The surface this antibody covers belongs to a bacterial GIY-YIG nuclease family protein. It is mostly helical, with a strand and a short loop alongside, and it mixes greasy and aromatic patches with many positive charges. A binder here must bury the first and answer the second.

Target sequence: MYYVYILQRKRNSHFYIGYTNNLKKRVKQHQRKDQSRLIYYEAYLSEKIARIRERRLKHYGSAWRALRKRIGA

Starting antibody, heavy and light variable domains: VH: EVQLVESGGDLVKPGGSLKLSCAASGFTFSSYSMSWVRQTPDKRLEWVATIDSKLGLIYYPDTVKGRFTISRDNAKNTLYLQMSSLKSEDTAMYYCTRDRSRGYLGGGEFAYWGQGTSVTVSS VL: NIMMTQSPSSLAVSAGEKVTMNCKSSQSLFHELKGKNMLAWYQQKPGQSPKLLIYWASNRYSGVPDRFTGSGSGTDFTLTISSVQTEDLAVYYCHQSYEFPLQTFGGGTKLEIK

Backbone model:
């Protein structure tokens, strides 16, 4: 299972989009480095599809804006 | 030096088909997203198609979706545009373009343009 | 769909004068994750293909003279030529790459030299 996830930093409310095959471990790693919370994730069977999704969210402002609106972030 | 050379533009009747080619040189072709952009007789620029460098992702505006097919042959350093069901509003100069940045989605800027190839769709 | 509106549609100035032209988008082009406005400017001289001048609203592309300055953010953007040269006779287009999958151009501003 492959995950695309979104963290929000408590310090400045800045968003981070990442990709991992181990969501729990990766979120704990981020939370040790900066105070952030997991606000959203998606799961995919295909690593390729998950990577495409992460890149589209990072690359296209409209893709991120649409997701942000949908999830209330 | 980056070079893009389009060919295959012609006069065709409505409903006809045409295949454009773009020969690329002077850069690692497989590393860049490539696009077709057309300029209509009123000088308006219109994005037509994009193909990424790594994942084979392809995008079209609704105006050409289902009628045009972008493809690339990285071994031949060549970009293609297969056009079918041509309409008079497809009349334009067609430019081959390369993205500014390396990578499969690129930066979204058309950094290099060929000289263009002219397509006229007329009864 | 993001609409791109350029003004004026044409203008004429003397060499050495300052020129300002505007591009307005129907939605913000600011990409929150990149911290960049996804707007570019292109120059098309008579009989030539377009050339990239400015990306990310204000970054000059390689080889572009420093008399060309891009500015603005969100929905309102400006291209300024501080001292127009005769070779600057061209049509100037703005372009957005914010909206997936669409990429749209403005209608252009034609610059003529008196």
């Amino acid at each position: 299972m492959y995950y695309v996830y979104i963290l929000q930093r408590k310090r400045n409310s800045h968003f981070y989009i990442g990709y991992t095959n181990n969501l729990k471990k990766r979120v704990k790693q981020h939370q040790r480095k900066d105070q952030s919370r997991l606000i959203y994730y998606e799961a995919y069977l295909s690593e390729k599809i998950a990577r495409i999704r992460e890149r589209r969210l990072k690359h296209y402002g409209s893709a991120w804006r649409a997701l942000r609106k949908r999830i209330g972030a | 030096e980056v070079q893009l050379v389009e060919s295959g533009g012609d006069l065709v009747k409505p409903g006809g088909s045409l295949k454009l080619s773009c020969a690329a040189s002077g850069f690692t072709f497989s590393s860049y997203s490539m696009s077709w952009v057309r300029q209509t007789p009123d000088k308006r620029l219109e994005w037509v198609a994009t193909i990424d460098s790594k994942l084979g992702l392809i995008y079209y505006p609704d105006t050409v979706k289902g009628r045009f097919t972008i493809s690339r042959d990285n071994a031949k350093n060549t970009l293609y545009l297969q056009m079918s069901s041509l309409k008079s509003e497809d009349t334009a100069m067609y430019y081959c373009t390369r993205d500014r940045s390396r990578g499969y989605l690129g930066g979204g800027e058309f950094a290099y343009w060929g000289q263009g190839t002219s397509v006229t769709v007329s009864s | 769909n993001i609409m791109m509106t350029q003004s004026p549609s044409s203008l004429a100035v003397s060499a050495g004068e300052k020129v300002t032209m505007n591009c307005k988008s129907s939605q913000s082009l600011f990409h929150e994750l990149k911290g960049k406005n996804m707007l570019a400017w292109y120059q098309q001289k008579p009989g030539q293909s377009p050339k990239l001048l400015i990306y990310w609203a204000s970054n000059r592309y390689s080889g572009v003279p420093d008399r060309f300055t891009g500015s603005g953010s969100g929905t309102d953007f400006t291209l300024t030529i501080s001292s127009v040269q005769t070779e600057d006779l061209a049509v100037y287009y703005c372009h957005q790459s914010y909206e997936f999958p669409l990429q749209t151009f403005g209608g252009g501003t034609k610059l003529e030299i008196k």

No experiment stands behind what follows: the structures, the contacts and every effect on binding are a model's predictions. Residues are numbered sequentially along each chain.

In the starting model, the light chain does most of the work. Its first CDR loop inserts Leu33 among target Phe15, Ile17 and Trp64, while Glu32 forms a salt bridge with target Arg68. Its third loop runs along target Tyr60, Gly61 and Ser62. The heavy chain adds Leu57 against target Ile52 and Tyr104 against target Arg55. This design is the first incumbent.

### Round 1: heavy Y104W, light E99T

Both changes fall in third CDR loops. Heavy Tyr104 lies against target Arg55, and light Glu99 touches target Ser62. Due to Y104W and E99T, the interaction is predicted to be undermined, and the incumbent stays. The model settles on no reliable position for either new side chain, so the contacts explain little, and the two effects cannot be separated.

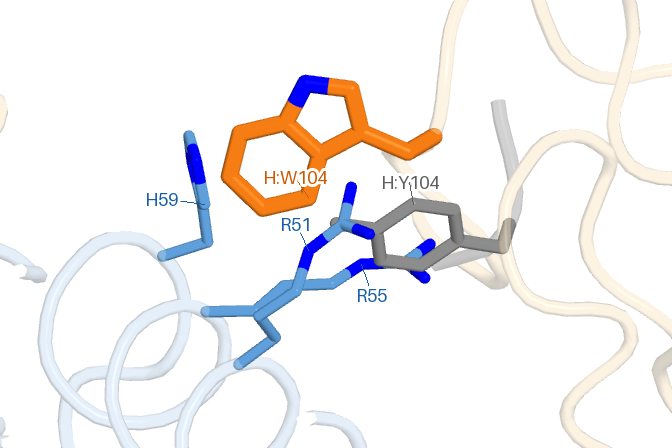
Heavy Y104W, with the old side chain in gray, the new one in orange and target Arg51, Arg55 and His59 in blue. The close-ups each come from a single predicted structure, whose polar contacts are dashed; only those that persist from model to model count as bonds in the text.

### Round 2: light L33F

Light Leu33, in the first CDR loop, sits against target Phe15, Ile17 and Trp64. The binder bearing L33F is predicted to engage the target less tightly than the incumbent does, so leucine remains. Phe33 has no dependable modelled placement. A plausible reading is that the larger, flat ring fits poorly in the space leucine fills.

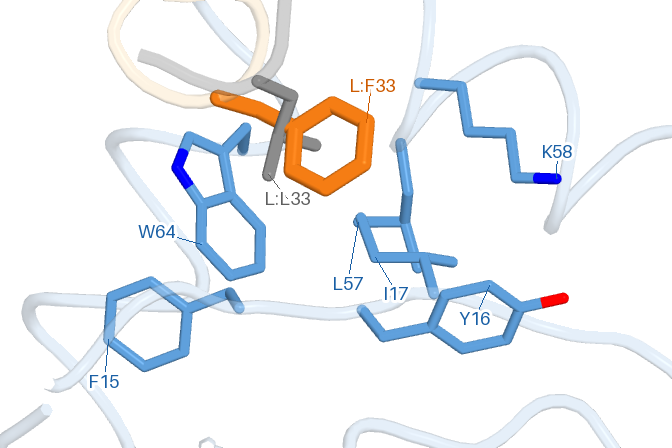
Light L33F beside target Phe15, Tyr16, Ile17, Leu57, Lys58 and Trp64.

### Round 3: heavy L57V, light F100I

Heavy Leu57, in the second CDR loop, covers target Ile52. Light Phe100, in the third, rests on target Tyr60. Our calculations indicate that the pair is neutral toward complex formation with the target, and neither change is kept. Val57 now meets target Arg55, while Ile100 moves to target His59 and pairs with it backbone to backbone. Since all these side chains are nonpolar, one greasy contact has probably replaced another.

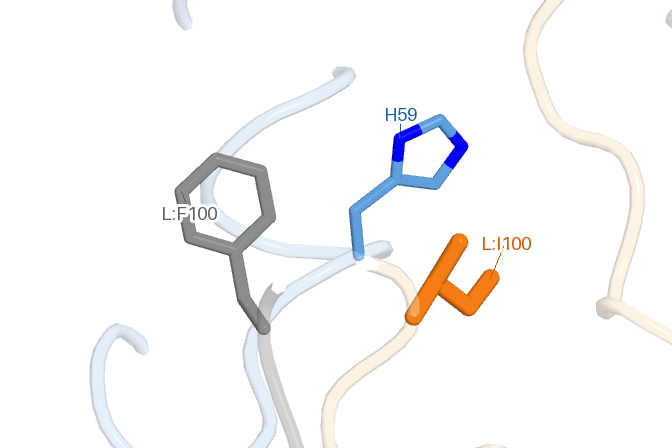
Light F100I near target His59, with the old binder laid onto the new pose.

### Round 4: light L33I, light G35Q

Both changes lie in the light chain's first CDR loop. Leu33 still fills the space by target Phe15, Ile17 and Trp64; Gly35 has no steady contact. Mutant: light L33I with G35Q; predicted classification: affinity-enhancing. Both are carried forward. Ile33 keeps Ile17 and Trp64 but not Phe15, and Gln35 gains a hydrogen bond to target His14. The new polar contact may help, though the pair leaves each share unknown.

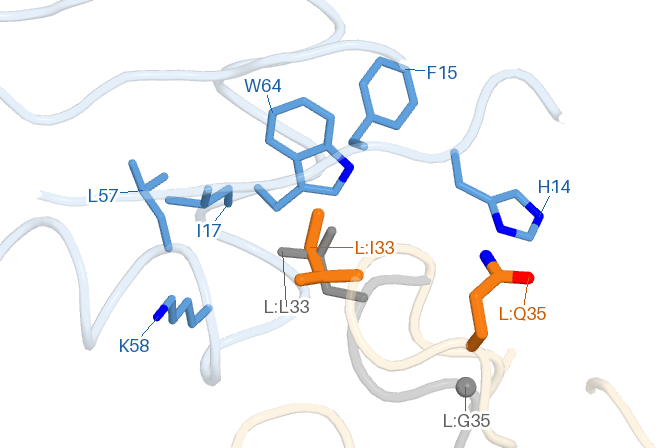
Light L33I and G35Q with target His14, Phe15, Ile17, Leu57, Lys58 and Trp64.

### Round 5: heavy D52K, light H31L

Heavy Asp52, in the second CDR loop, makes only slight contact with target Arg55. Light His31, in the first, uses its side chain to hydrogen-bond the backbone of target Lys58 and His59. Due to D52K and H31L, the interaction is predicted to be severely undermined, and the incumbent stands. Neither replacement is placed reliably. Leucine cannot make histidine's side-chain hydrogen bonds, and lysine brings positive charge toward an arginine; either could contribute.

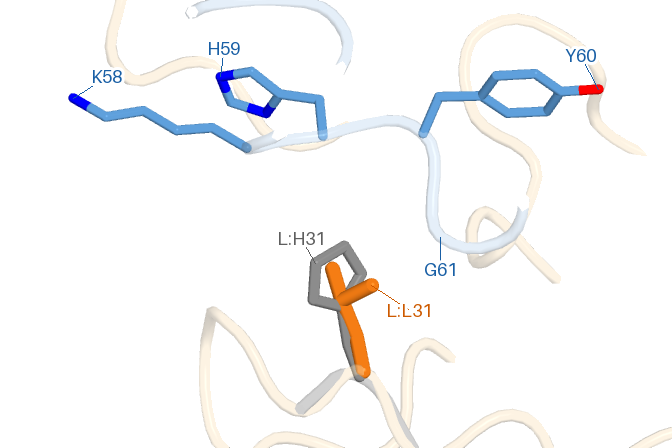
Light H31L near target Lys58, His59, Tyr60 and Gly61, with the variant laid onto the earlier design's pose.

### Round 6: heavy Y104L, light I33T

Heavy Tyr104 lies along target Arg55, and its backbone hydrogen-bonds target His59. Light Ile33 is buried against target Ile17 and Trp64. The binder bearing Y104L and I33T is predicted to engage the target far less tightly than the incumbent does, so both changes are dropped. Neither new side chain has a trustworthy position. Threonine is smaller and more polar than isoleucine, a likely handicap in a greasy site, but the loss of the tyrosine ring may matter as well.

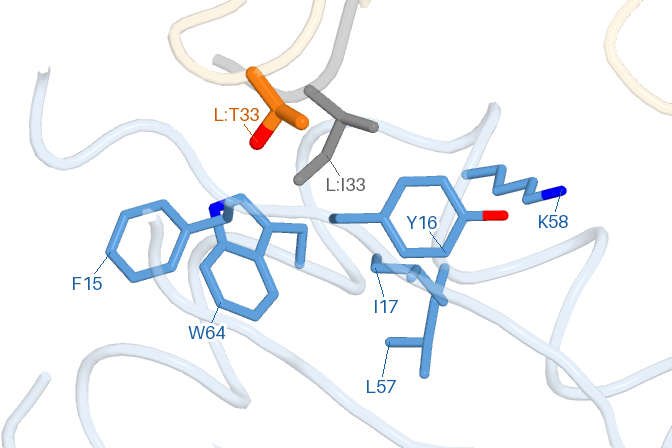
Light I33T near target Phe15, Tyr16, Ile17, Leu57, Lys58 and Trp64, with the variant laid onto the earlier design's pose.

### Round 7: light I33L, light F100M

Ile33 touches target Ile17 and Trp64, and Phe100 now leans on target His59. Our calculations indicate that I33L with F100M disfavors complex formation with the target, and the incumbent is unchanged. Yet Leu33 reaches more residues, namely Phe15, Ile17, Lys58 and Trp64, and Met100 still covers His59 while adding a backbone pairing with it. Light Lys34 loses its hydrogen bond to His59, a possible cost. More contacts do not guarantee a better prediction.

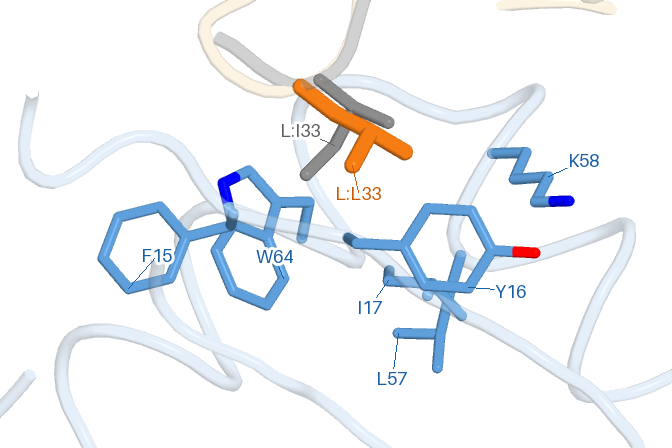
Light I33L beside target Phe15, Tyr16, Ile17, Leu57, Lys58 and Trp64.

### Round 8: light E99D

Light Glu99, in the third CDR loop, touches target Tyr60 and hydrogen-bonds Ser62. Mutant: light E99D; predicted classification: affinity-enhancing. The change joins the incumbent. Asp99 keeps both contacts and adds side-chain hydrogen bonds to the backbone of target Gly61 and Ser62. The charge is the same, so the shorter side chain probably suits this tight stretch better. As the only change, it earns the predicted gain by itself.

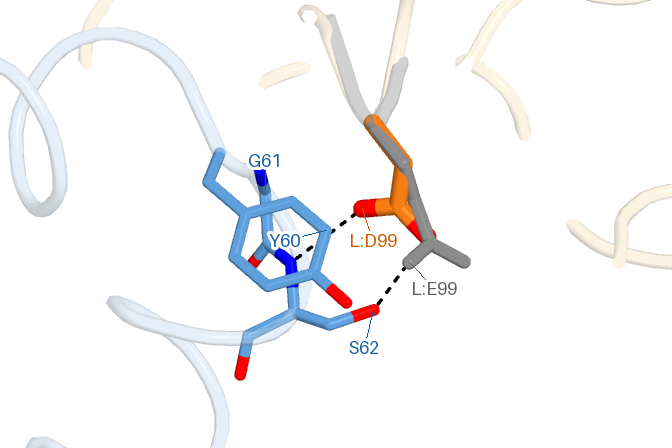
Light E99D with target Tyr60, Gly61 and Ser62.

### Round 9: heavy L55Q, heavy L57V

Both residues belong to the heavy chain's second CDR loop: Leu55 lies against target Arg51, and Leu57 against target Ile52. Due to L55Q and L57V, the interaction is predicted to be undisturbed, and the incumbent keeps its leucines. Gln55 finds no steady partner, and Val57 only grazes target Arg55. The lost contacts therefore seem to count for little, or to be offset elsewhere.

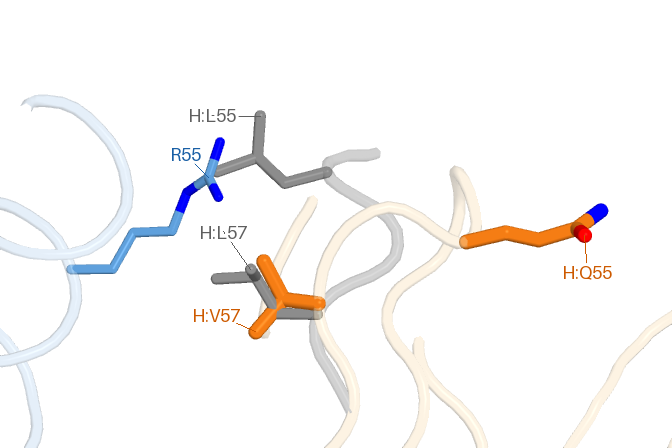
Heavy L55Q and L57V near target Arg55, with the old binder laid onto the new pose.

### Round 10: heavy K54E, light Y98F

Heavy Lys54, in the second CDR loop, has no steady contact. Light Tyr98, in the third, pairs with target Gly61 through its backbone, while its side chain hydrogen-bonds Gly61's backbone and Arg65. The binder bearing K54E and Y98F is predicted to engage the target more tightly than the incumbent does, so both are carried forward. Glu54 forms a salt bridge with target Arg55; Phe98 keeps the backbone pairing and the packing but loses the side-chain hydrogen bonds. Opposite charges offer a likely reason for the gain, though neither change is tested alone.

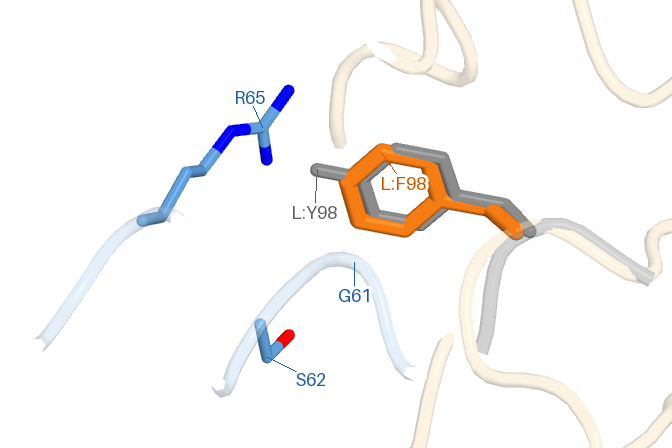
Light Y98F with target Gly61, Ser62 and Arg65.

### Round 11: heavy G108R

Heavy Gly108, in the third CDR loop, has no steady contact with the target. Our calculations indicate that G108R strongly disfavors complex formation with the target, and glycine is retained. Arg108 does reach target His59, but light Lys34 loses its contacts there. A bulky positive charge is probably unwelcome beside this basic surface.

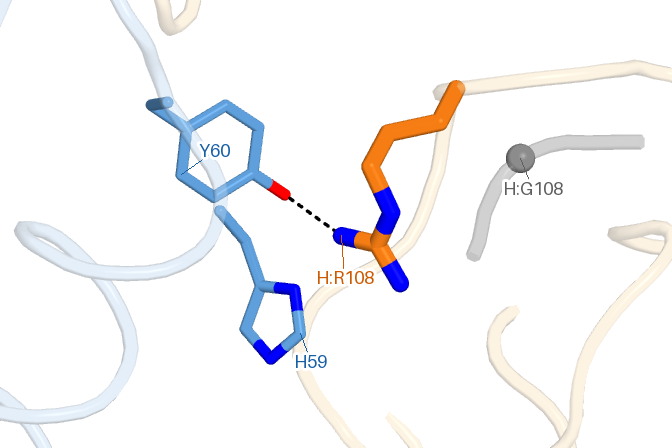
Heavy G108R near target His59 and Tyr60.

### Round 12: heavy D99H

Heavy Asp99, at the start of the third CDR loop, has no steady target contact. Mutant: heavy D99H; predicted classification: affinity-reducing. The incumbent stands. His99 touches nothing on the target either, but heavy Asp52 loses its salt bridge with target Arg55, and light His31 its hydrogen bond to the backbone of His59. The effect looks indirect, and the contacts do not show how it arises.

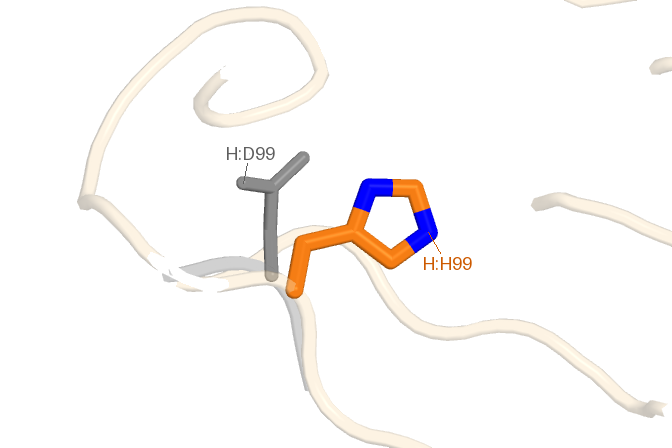
Heavy D99H, with no target residue close enough to be drawn.

### Round 13: heavy G108R, light N59T

Heavy Gly108 returns to the test beside light Asn59, in the second CDR loop; neither has a steady target contact. Due to G108R and N59T, the interaction is predicted to be undermined, and neither is adopted. Both new side chains also lack steady contacts. Heavy Asp52 again loses its salt bridge with target Arg55, and light Asp99 its hold on Tyr60. Arginine's bulk and charge may again be at fault, but N59T cannot be judged separately.

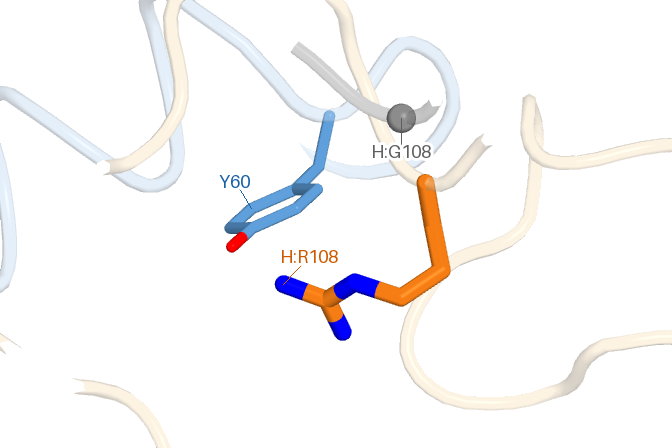
Heavy G108R near target Tyr60.

### Round 14: light K34F

Light Lys34, in the first CDR loop, hydrogen-bonds target His59 and lies against it. The binder bearing K34F is predicted to engage the target less tightly than the incumbent does, so lysine stays. Phe34 covers both Lys58 and His59, yet it cannot replace the side-chain hydrogen bond, which is the likeliest loss.

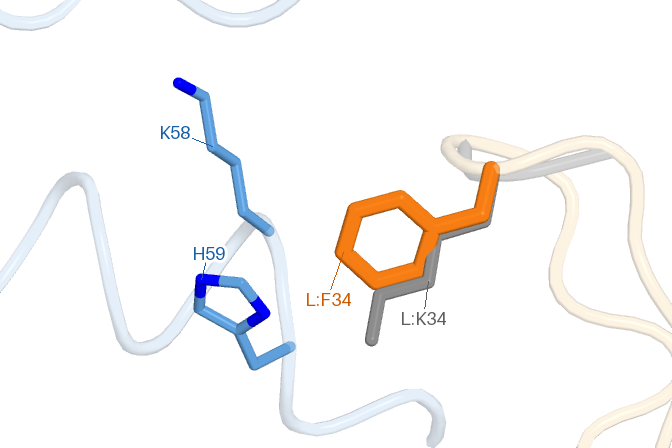
Light K34F with target Lys58 and His59.

### Round 15: heavy D52I, light H31G

Heavy Asp52 now forms a salt bridge with target Arg55, and light His31 hydrogen-bonds the backbone of target Lys58 and His59. Our calculations indicate that D52I with H31G strongly disfavors complex formation with the target, and the incumbent is kept. Neither Ile52 nor Gly31 makes a steady contact. The lost charge pairing and hydrogen bonds fit the result, in unknown proportions.

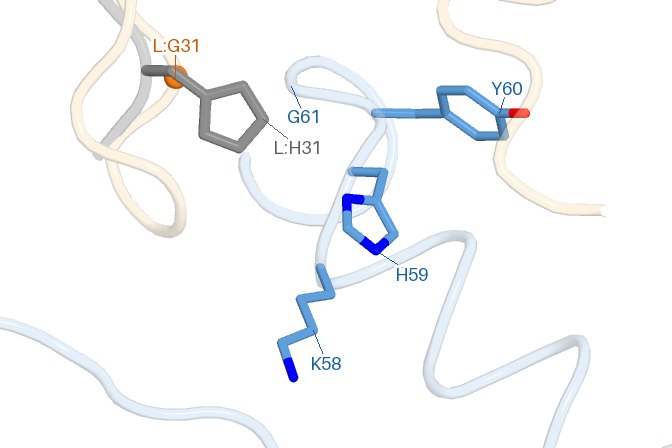
Light H31G near target Lys58, His59, Tyr60 and Gly61.

### Round 16: heavy L105P

Heavy Leu105, in the third CDR loop, has no steady contact in the incumbent. Mutant: heavy L105P; predicted classification: affinity-reducing. Leucine remains. Pro105 brushes target Arg55 and His59, while light Asp99 loses its contact with Tyr60 and its hydrogen bonds to the backbone of Gly61 and Ser62. Proline's rigidity may disturb the loop, though the contacts do not prove it.

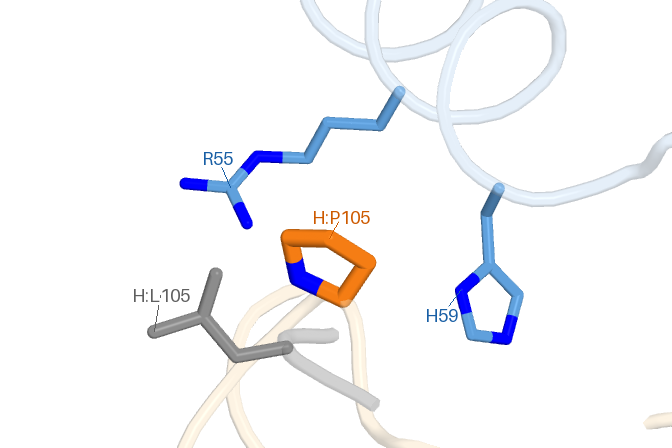
Heavy L105P near target Arg55 and His59, with the old binder laid onto the new pose.

### Round 17: heavy L105P, heavy G108R

The two third-loop changes now come together, at positions that both lack steady contacts. Due to L105P and G108R, the interaction is predicted to be severely undermined, and the incumbent is untouched. Pro105 rests on target His59 and Arg108 just reaches it, but light Phe100 loses that same histidine. Stiffness and added positive charge may both contribute.

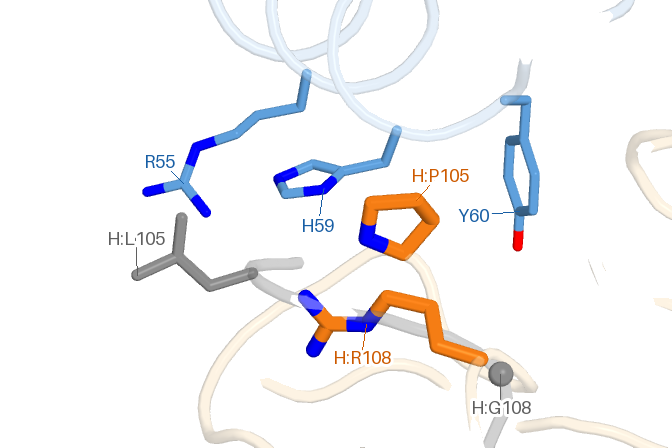
Heavy L105P and G108R near target Arg55, His59 and Tyr60, with the old binder laid onto the new pose.

### Round 18: heavy L55M, heavy L57K

In the second CDR loop, heavy Leu55 covers target Arg51 and Ile52, and Leu57 covers Ile52. The binder bearing L55M and L57K is predicted to engage the target far less tightly than the incumbent does, and both changes are rejected. Met55 still touches Ile52, along with Arg55, but Lys57 finds no steady partner. A positive charge near target arginines is a likely problem, though methionine's part is not isolated.

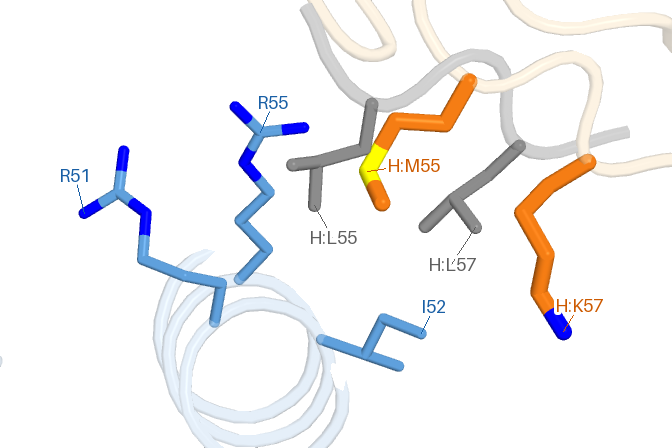
Heavy L55M and L57K with target Arg51, Ile52 and Arg55.

### The final design

The best design is the incumbent from round 10. It carries heavy K54E and light L33I, G35Q, Y98F and E99D, and it is predicted to bind far better than the starting antibody, with moderate confidence in the modelled interface.

Final antibody, heavy and light variable domains: VH: EVQLVESGGDLVKPGGSLKLSCAASGFTFSSYSMSWVRQTPDKRLEWVATIDSELGLIYYPDTVKGRFTISRDNAKNTLYLQMSSLKSEDTAMYYCTRDRSRGYLGGGEFAYWGQGTSVTVSS VL: NIMMTQSPSSLAVSAGEKVTMNCKSSQSLFHEIKQKNMLAWYQQKPGQSPKLLIYWASNRYSGVPDRFTGSGSGTDFTLTISSVQTEDLAVYYCHQSFDFPLQTFGGGTKLEIK

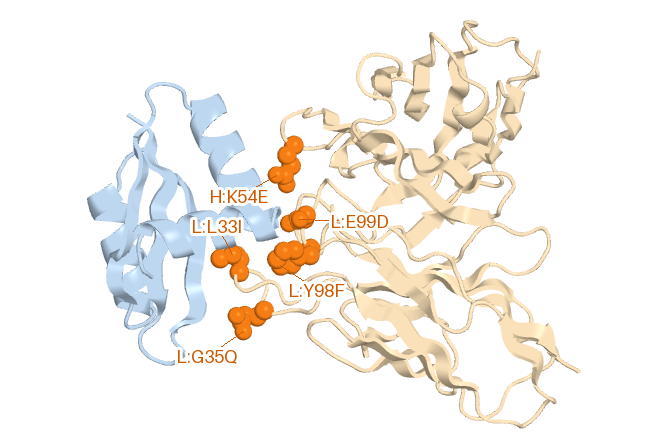
The whole final complex, with the target in pale blue, the binder in pale orange and the side chains that differ from the start as orange spheres.

### What this target wants from a binder

The predictions favor a light chain that fills the greasy site at target Ile17 and Trp64 with a compact, nonpolar side chain at position 33. Isoleucine is in the best design; phenylalanine does worse on its own, while leucine and threonine fall behind only in pairs. Around that site, they favor polar side chains that meet specific partners: Lys34 for target His59, His31 for the backbone of Lys58 and His59, and perhaps Gln35 for His14. At position 99, a short acidic side chain suits the Tyr60 to Ser62 stretch, and this is among the clearest lessons because E99D is tested alone. Phe98 is acceptable beside Glu54, but its own value is unknown.

On the heavy chain, the predictions favor negative charge facing target Arg55, from Asp52 and probably Glu54. Positions 55 and 57 tolerate some variation: glutamine and valine together change little, whereas methionine with lysine is costly. Tyr104 is best kept, since both rounds that replace it do worse, though always with a second change.

What to avoid is added positive charge against this basic surface, above all arginine at heavy 108, which does worse alone and in both pairs. Proline at heavy 105 also does worse, alone or paired. Heavy Asp99 is better left in place even though it touches nothing on the target. Finally, a new contact is not a gain in itself: several changes here acquire contacts and are still predicted to bind less well.